# An antibody Fv against a Fluviicola lipocalin family protein

The target, a lipocalin family protein from Fluviicola: MKFGFLALLVLITCSCKTKESTPYSSLQNTTWSWVSTTQDSTFYEDTASSSNSQVLTFIDYKNLEWKRNDSVFYTGLFVYHSKVSVLTGTHELIMDLTGIPDGYIIDRLVDTLWLREDIASGSKTYRYLKTN

The starting Fv, with heavy (HC) and light (LC) chains each numbered sequentially: VH: DVQLQESGPSLVKPSQTLSLTCSVTGDSISKGEWSWIRKFPGNRLEYMGYVYNDGDTNYNPSLKSRISITRDTSKNQYYLDLNSVTTEDTATYYCANLLRDYWGQGTLVTVSA VL: DIVLTQSPATLSVTPGNSVSLSCRASQSVGDELHWYQQKSHESPRLLIKFTMILLSGIPSRFSGSGSGTDFTLSINSVETEDFGMYFCQQTGSSPITFGGGTKLEIK

Backbone model:
């Protein structure tokens, strides 16, 4: 049972009723099929295939499930907000996942989802297509 | 310090191919998204398309039959070819990396008989 | 294609006064709406991304608001360096489209 997240939600909502809208709520209730991952300054490329798949599901306004090869890799809370990126040096829309130390810069989020690791070098870019 | 610079002819005749070069210094074009945008008389901007990491391209559907965006990573340059131009293709052409907000200075191309 | 309609086409303002520029989308773009400034003889410059995220180095007198189809760029206490063209851009649906622009000029 994953109901420890409800207690965490109460802590988050204590920051504000005046912060009533989660910014960029267009992700909730969406499912994304992974297409590829590339990495800055390397030849690294990993691409989806019948034996190599990922699915990212934004279950509701705060809960995310990330599957790799049909197995749950991550279940937890997501939040995204504006903060200064270590990668770009300017304000970006950044998604943070509970328990994962580095954030993800969101570059696209409506028809396609593009996520870049917010790290100073060797950043990976994940690209997804919307499936619902 | 990243700089983008467009180069190519300022005058092209109707039915010919418009060919432009973007020269990039201070960053490698082998990574990221490298675009062409044009501004028509009257200040209307049009996104034309991009070339990405592995040479994959994405084009505005309105141009897809006429446009080609290519690159030469050894020269750190990328290119626009727009076929079968008409006077309606007269515009200022920009090379850009929109994710990094890098823009060239723009080059005016006039299509006239 | 998503059509972005900017109004007014021209906005005359005395420095020190505040203004709002409108951008309306023909269908929802979520929050994936961005604002550019272009001064005479310059390239466009990104001011705001994702409706309200102000880029580093952009003065705090600039702000953005809205969602879905209706968006606003606000400039509080316009300064002389703010005159020029302002364009909205959406990246929510392919192809990327721009608005027709608003010219901000001295009254």

All structures and effects described here are computed predictions, with no experiment behind them.

## CDR-H2 and the light-chain loops

HC Tyr52 rests against target Arg127, while LC Leu55 only grazes target Thr90 and His91. Could HC Y52A with LC L55Y boost predicted affinity? No, it likely reduces it sharply. The mutant has no reliable pose, and we cannot tell which substitution is responsible. The starting design remains our reference.

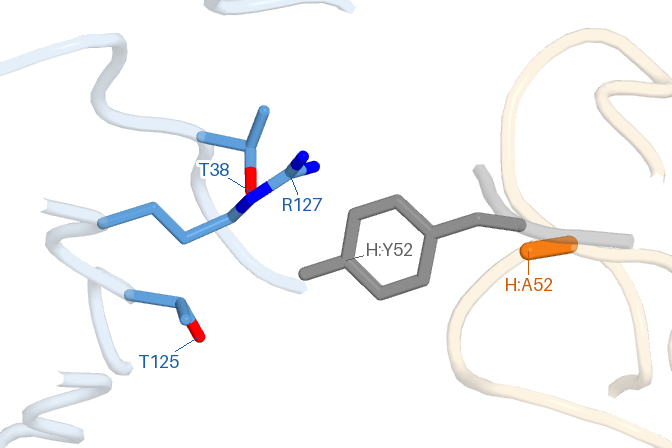
HC Y52A near target Thr38, Thr125 and Arg127, with the old side chain gray, the new one orange and target residues blue. Here and below, any dashes link polar atoms that lie close in one sampled model; the text follows the consensus of the predictions, so the two can differ.

LC Ile96, in CDR-L3, brushes target Arg108. Does LC I96L help or harm predicted binding? It harms it greatly, leaving no trustworthy pose. Leucine merely moves a branch in the side chain, and so faint a contact does not explain the loss.

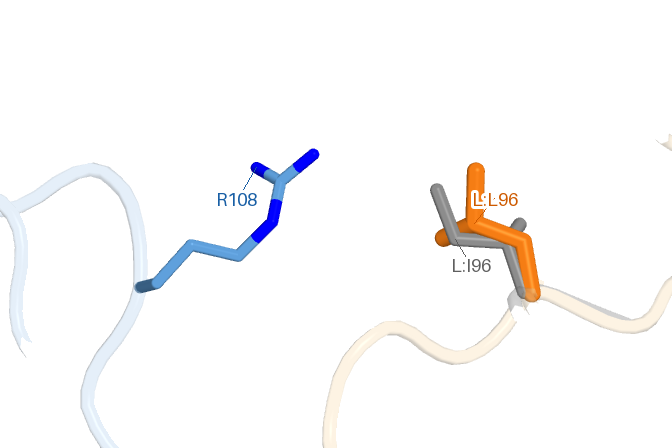
LC I96L beside target Arg108, overlaid on the reference pose.

LC Met52 barely reaches target Tyr24, and LC Thr91 leans on target Arg108. Does modelled binding survive LC M52S and T91S intact? No, it weakens badly, and the Fv cannot be placed with confidence. Both serines remove nonpolar surface, which may matter at either site.

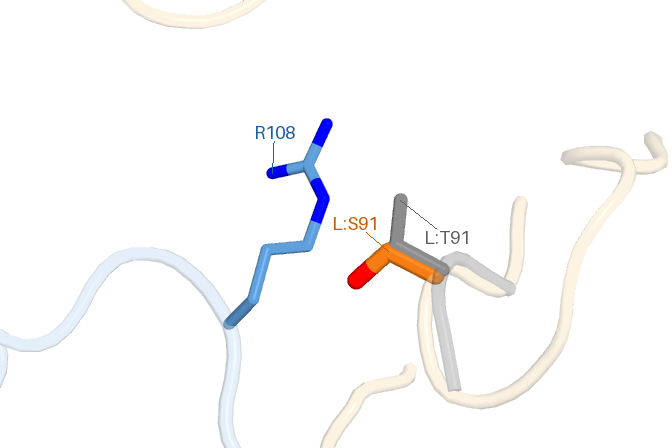
LC T91S beside target Arg108, overlaid on the reference pose.

LC Ile53, in CDR-L2, nestles among target Tyr24, Ser82, His91 and Leu93. Would LC I53L bind any differently from the reference? Yes, it is predicted to bind more weakly, with an uncertain pose. Since the two side chains are similarly hydrophobic, this patch probably prefers isoleucine's shape.

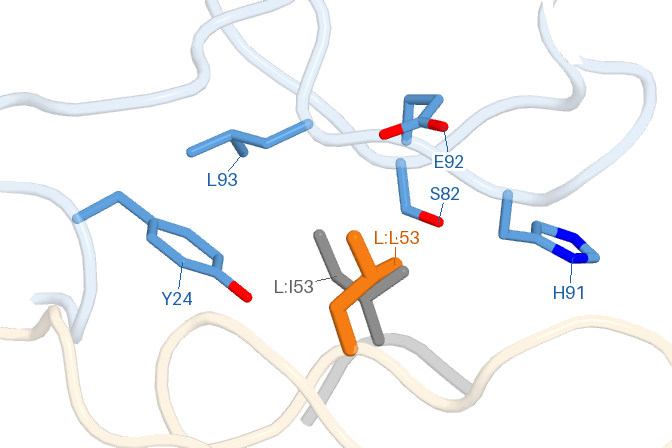
LC I53L among target Tyr24, Ser82, His91 and Leu93.

## The heavy chain on the target's strands

HC Glu33, in CDR-H1, lies against target Trp114. Could HC E33M strengthen predicted binding? No, it likely weakens it a great deal, and no dependable pose emerges. Methionine might seem a natural partner for tryptophan, but the result suggests that the carboxylate matters here.

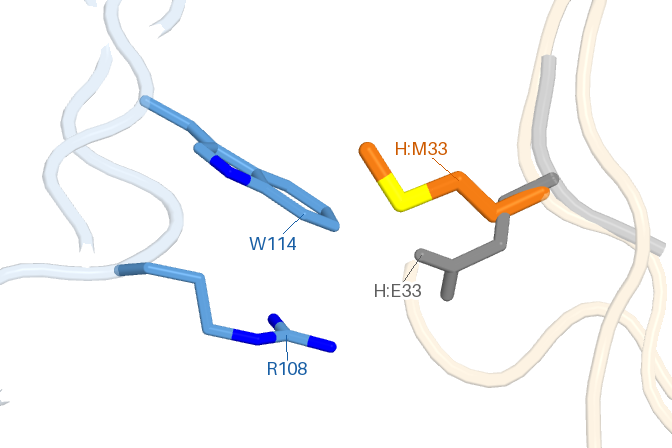
HC E33M near target Arg108 and Trp114, overlaid on the reference pose.

HC Asn53 skims target Thr38, as LC Leu55 skims target Thr90 and His91. Do HC N53Y and LC L55A help or harm? They harm predicted binding severely, and the pose is unresolved. One adds bulk and the other removes it, but these slight contacts cannot tell us which matters.

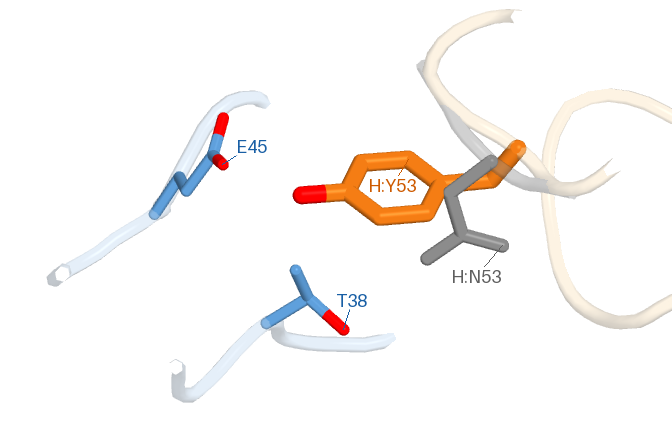
HC N53Y near target Thr38 and Glu45, overlaid on the reference pose.

## Around the light chain's contact patch

LC Lys49, a framework residue, forms a salt bridge with target Glu92. Does predicted binding come through LC K49H intact? No, it falls steeply, with no convincing pose. Histidine is shorter and mostly uncharged at neutral pH, so it probably cannot sustain the bridge.

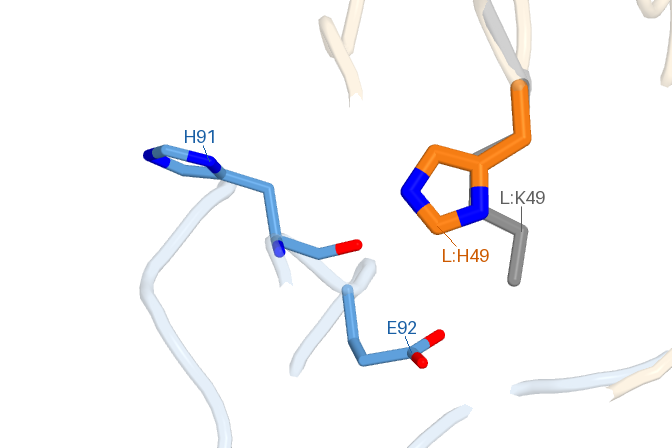
LC K49H near target His91 and Glu92, overlaid on the reference pose.

LC Glu32, in CDR-L1, touches target Arg108 and Val110 and hydrogen-bonds to the target backbone at Leu109 and Val110. Would LC E32D change how the Fv binds? Yes, it is predicted to bind more strongly, and this mutant becomes the reference.

Asp32 gives up those backbone bonds, but forms a salt bridge with target Arg108, hydrogen-bonds to target Tyr24 and Ser26, and rests on Tyr24. LC Asp31 also gains a hydrogen bond to target Ser25, and LC Thr91 now meets target Leu109. Holding the same charge one methylene closer to the backbone seems to suit this polar site.

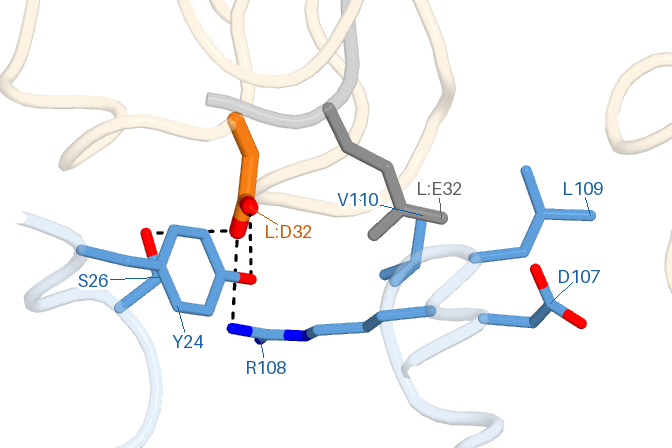
LC E32D among target Tyr24, Ser26, Arg108, Leu109 and Val110.

HC Gly32 has no stable contact with the target, and LC Met52 now sits against target Pro23. Could HC G32L with LC M52L raise predicted affinity? Yes, it likely does, and both are carried forward. LC Leu52 keeps the proline contact, HC Leu32 makes no steady contact, and HC Asp54 gains a salt bridge with target Arg127. Replacing glycine may stiffen CDR-H1, or leucine may fit the proline better; the pair does not separate these possibilities.

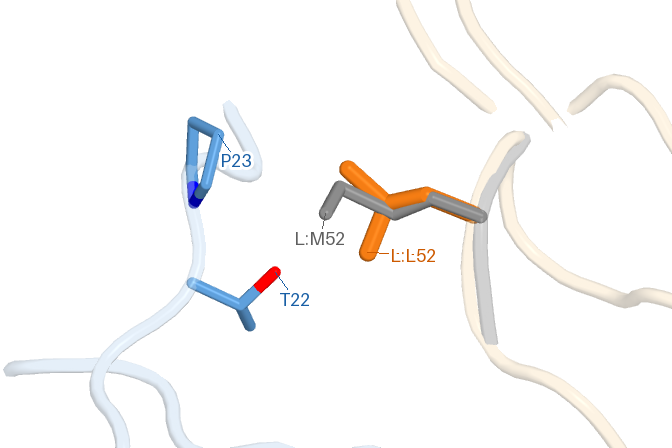
LC M52L beside target Thr22 and Pro23.

## CDR-H2 and its surroundings

In this reference, HC Tyr52 hydrogen-bonds to target Trp114 and lies against both it and target Arg127. HC Leu98, in CDR-H3, has no lasting target contact. Do HC Y52A and L98P help or harm? They help predicted binding, giving us a new reference.

Ala52 still touches target Arg127, while Pro98 makes no steady contact. HC Tyr50 now lies on target Trp114, HC Lys31 meets target Asp40, and HC Glu33 forms a salt bridge with target Arg116. In exchange, HC Glu33 and Leu99 leave target Leu109, and Leu99 also leaves target Asp107. Removing the ring may let neighbours settle, or proline may reshape CDR-H3. Y52A also appeared in our first mutant, so its effect seems to depend on the accompanying sequence.

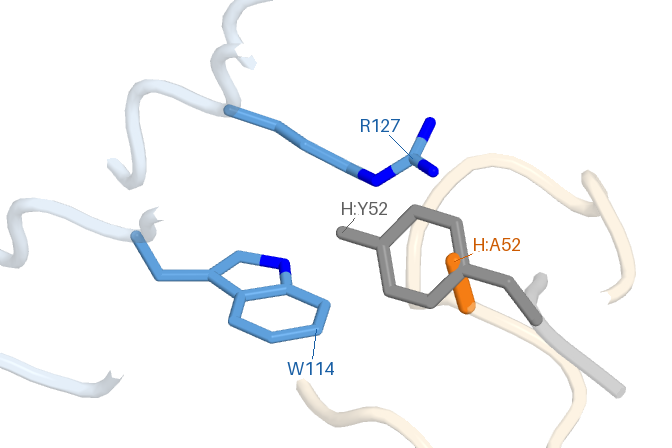
HC Y52A beside target Trp114 and Arg127.

HC Asn53 now hydrogen-bonds to target Thr38 and Trp114, and LC Ile53 contacts target Ser82, His91 and Leu93. Does modelled binding withstand HC N53Y with LC I53L? No, it weakens greatly, and the pose shifts. HC Tyr53 touches target Val35, Thr112, Trp114, Arg127 and Leu129 and bonds to the Tyr128 backbone, but asparagine's hydrogen bonds are gone. LC Leu53 retains only target Leu93, and HC Glu33 loses target Trp114 and Arg116. The ring's new contacts apparently cannot offset the disruption, to which either substitution may contribute.

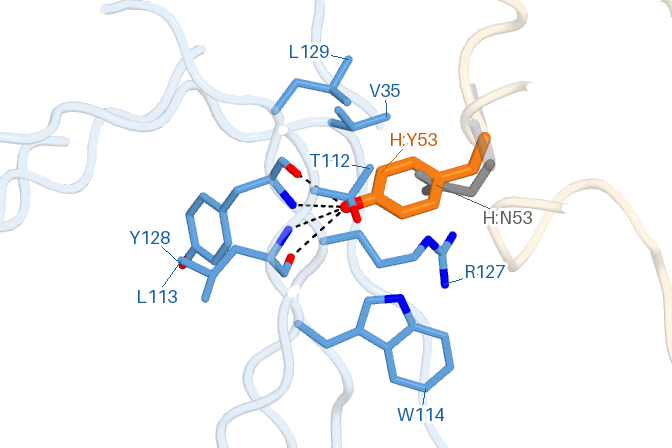
HC N53Y near target Val35, Thr112, Trp114 and Arg127, with the reference overlaid on the new pose.

HC Ala52 touches target Arg127, and LC Gly30 just reaches target Ser26. Would HC A52K with LC G30I bind differently from the reference? Yes, far more weakly in the prediction. The pose moves, with HC Lys52 pairing with target Asp111 and LC Ile30 lying on target Ser25 and Ser26. HC Glu33 loses its bridge to target Arg116, and HC Tyr50 its hydrogen bond to target Thr112. Lysine may be repelled by Arg127, or isoleucine may crowd the serine loop.

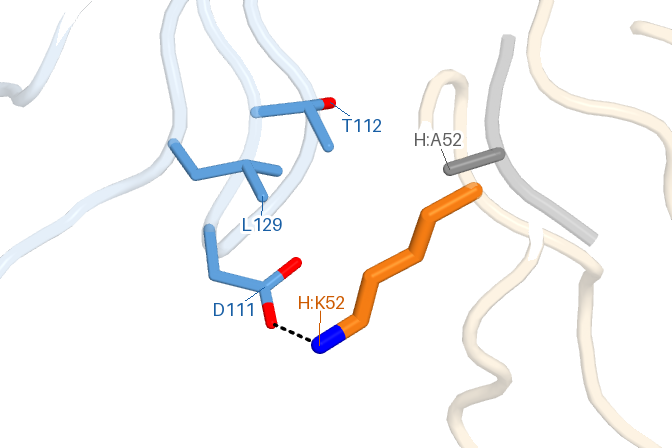
HC A52K near target Asp111, Thr112 and Leu129, with the reference overlaid on the new pose.

## The target's N-terminal loop and the Trp114 face

HC Leu32 grazes target Arg116, and LC Leu52 rests on target Pro23. Could HC L32G with LC L52A improve predicted binding? No, it likely reduces it sharply. Neither small residue holds a target contact, HC Glu33 loses its bridge to target Arg116, and HC Asn53 its bond to target Thr38. At least one leucine seems to help hold the interface in place.

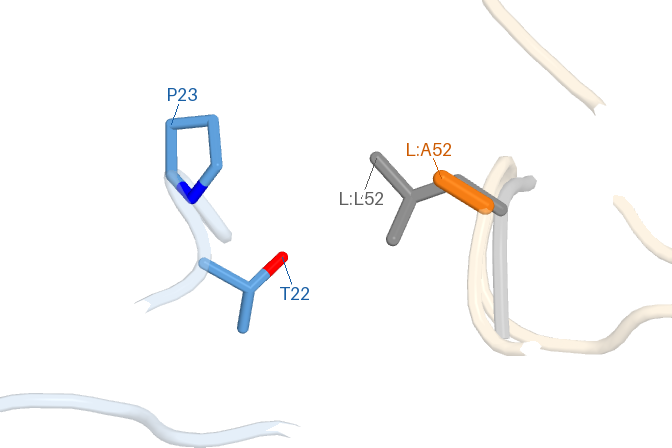
LC L52A beside target Thr22 and Pro23.

HC Tyr50 lies on target Leu109 and Trp114 and hydrogen-bonds to target Thr112. LC Asp31 rests on target Tyr24 and hydrogen-bonds with target Ser25 and Ser26. Are HC Y50F and LC D31N a help or a harm? A considerable harm to predicted binding. LC Asn31 preserves aspartate's contacts, whereas HC Phe50 keeps only target Leu109, and the bridge to target Arg116 disappears again. That points toward the missing hydroxyl, although the lost charge cannot be excluded.

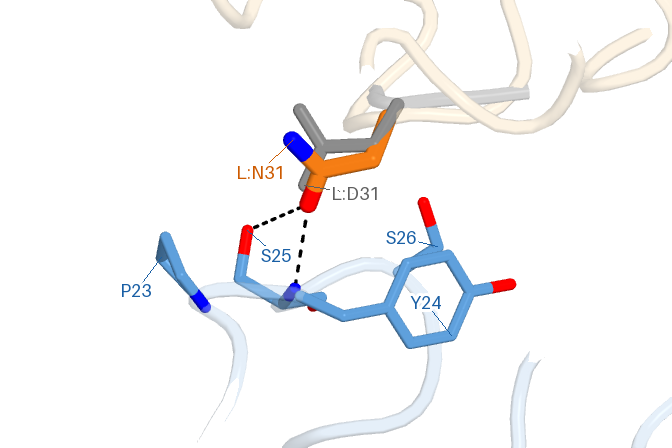
LC D31N beside target Tyr24, Ser25 and Ser26.

HC Asn53 bonds to target Thr38 and Trp114, while LC Gly30 scarcely touches target Ser26. Does predicted binding hold up under HC N53R and LC G30R? No, it drops heavily. LC Arg30 adds hydrogen bonds to the target backbone at Ser25, Ser26 and Gln28. HC Arg53, however, forfeits asparagine's bonds and brings positive charge next to target Arg127, while HC Glu33 loses target Trp114 and Arg116. Repulsion is plausible, but neither arginine is tested alone.

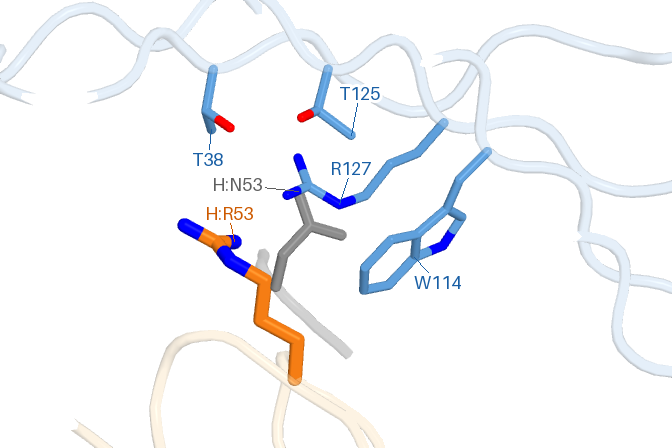
HC N53R near target Thr38, Trp114 and Arg127.

## The whole interface

The best design combines HC G32L, Y52A and L98P with LC E32D and M52L. It is predicted to bind far better than the start, with a confidently modelled interface.

Its sequence: VH: DVQLQESGPSLVKPSQTLSLTCSVTGDSISKLEWSWIRKFPGNRLEYMGYVANDGDTNYNPSLKSRISITRDTSKNQYYLDLNSVTTEDTATYYCANPLRDYWGQGTLVTVSA VL: DIVLTQSPATLSVTPGNSVSLSCRASQSVGDDLHWYQQKSHESPRLLIKFTLILLSGIPSRFSGSGSGTDFTLSINSVETEDFGMYFCQQTGSSPITFGGGTKLEIK

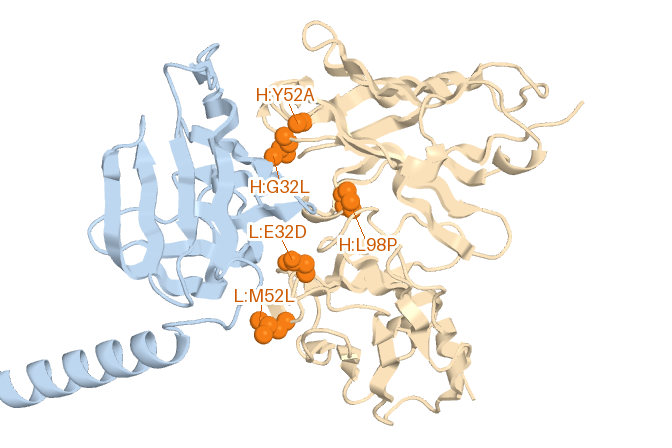
The final complex, with the target pale blue, the binder pale orange and side chains that differ from the start as orange spheres.

So what does this target want? The predictions favor complementary charges: HC Glu33 for target Arg116, HC Asp54 and Asp56 for target Arg127, and the short LC Asp32 for target Arg108. LC Lys49 and HC Arg100 answer target Glu92, with Arg100 also reaching target Asp107.

Around target Trp114, they favor HC Tyr50 with its hydroxyl, a compact, hydrogen-bonding HC Asn53, and a small HC Ala52 when accompanied by Pro98. On the light chain, Phe50, Leu52 and the β-branched Ile53 cover target Pro23, Tyr24 and Leu93, while Thr91 and Ile96 meet target Leu109 and Val110. LC Asp31 and Ser56 supply hydrogen bonds at the edges.

The predictions discourage removing the charge at HC 33 or LC 49, and swapping leucine for isoleucine at LC 53 or 96. On the weaker evidence of paired substitutions, they also discourage bulk at HC 53 or LC 30, positive charge near target Arg127, and tiny side chains at LC 52. New contacts appear to be worth little when they come at the cost of the existing polar network.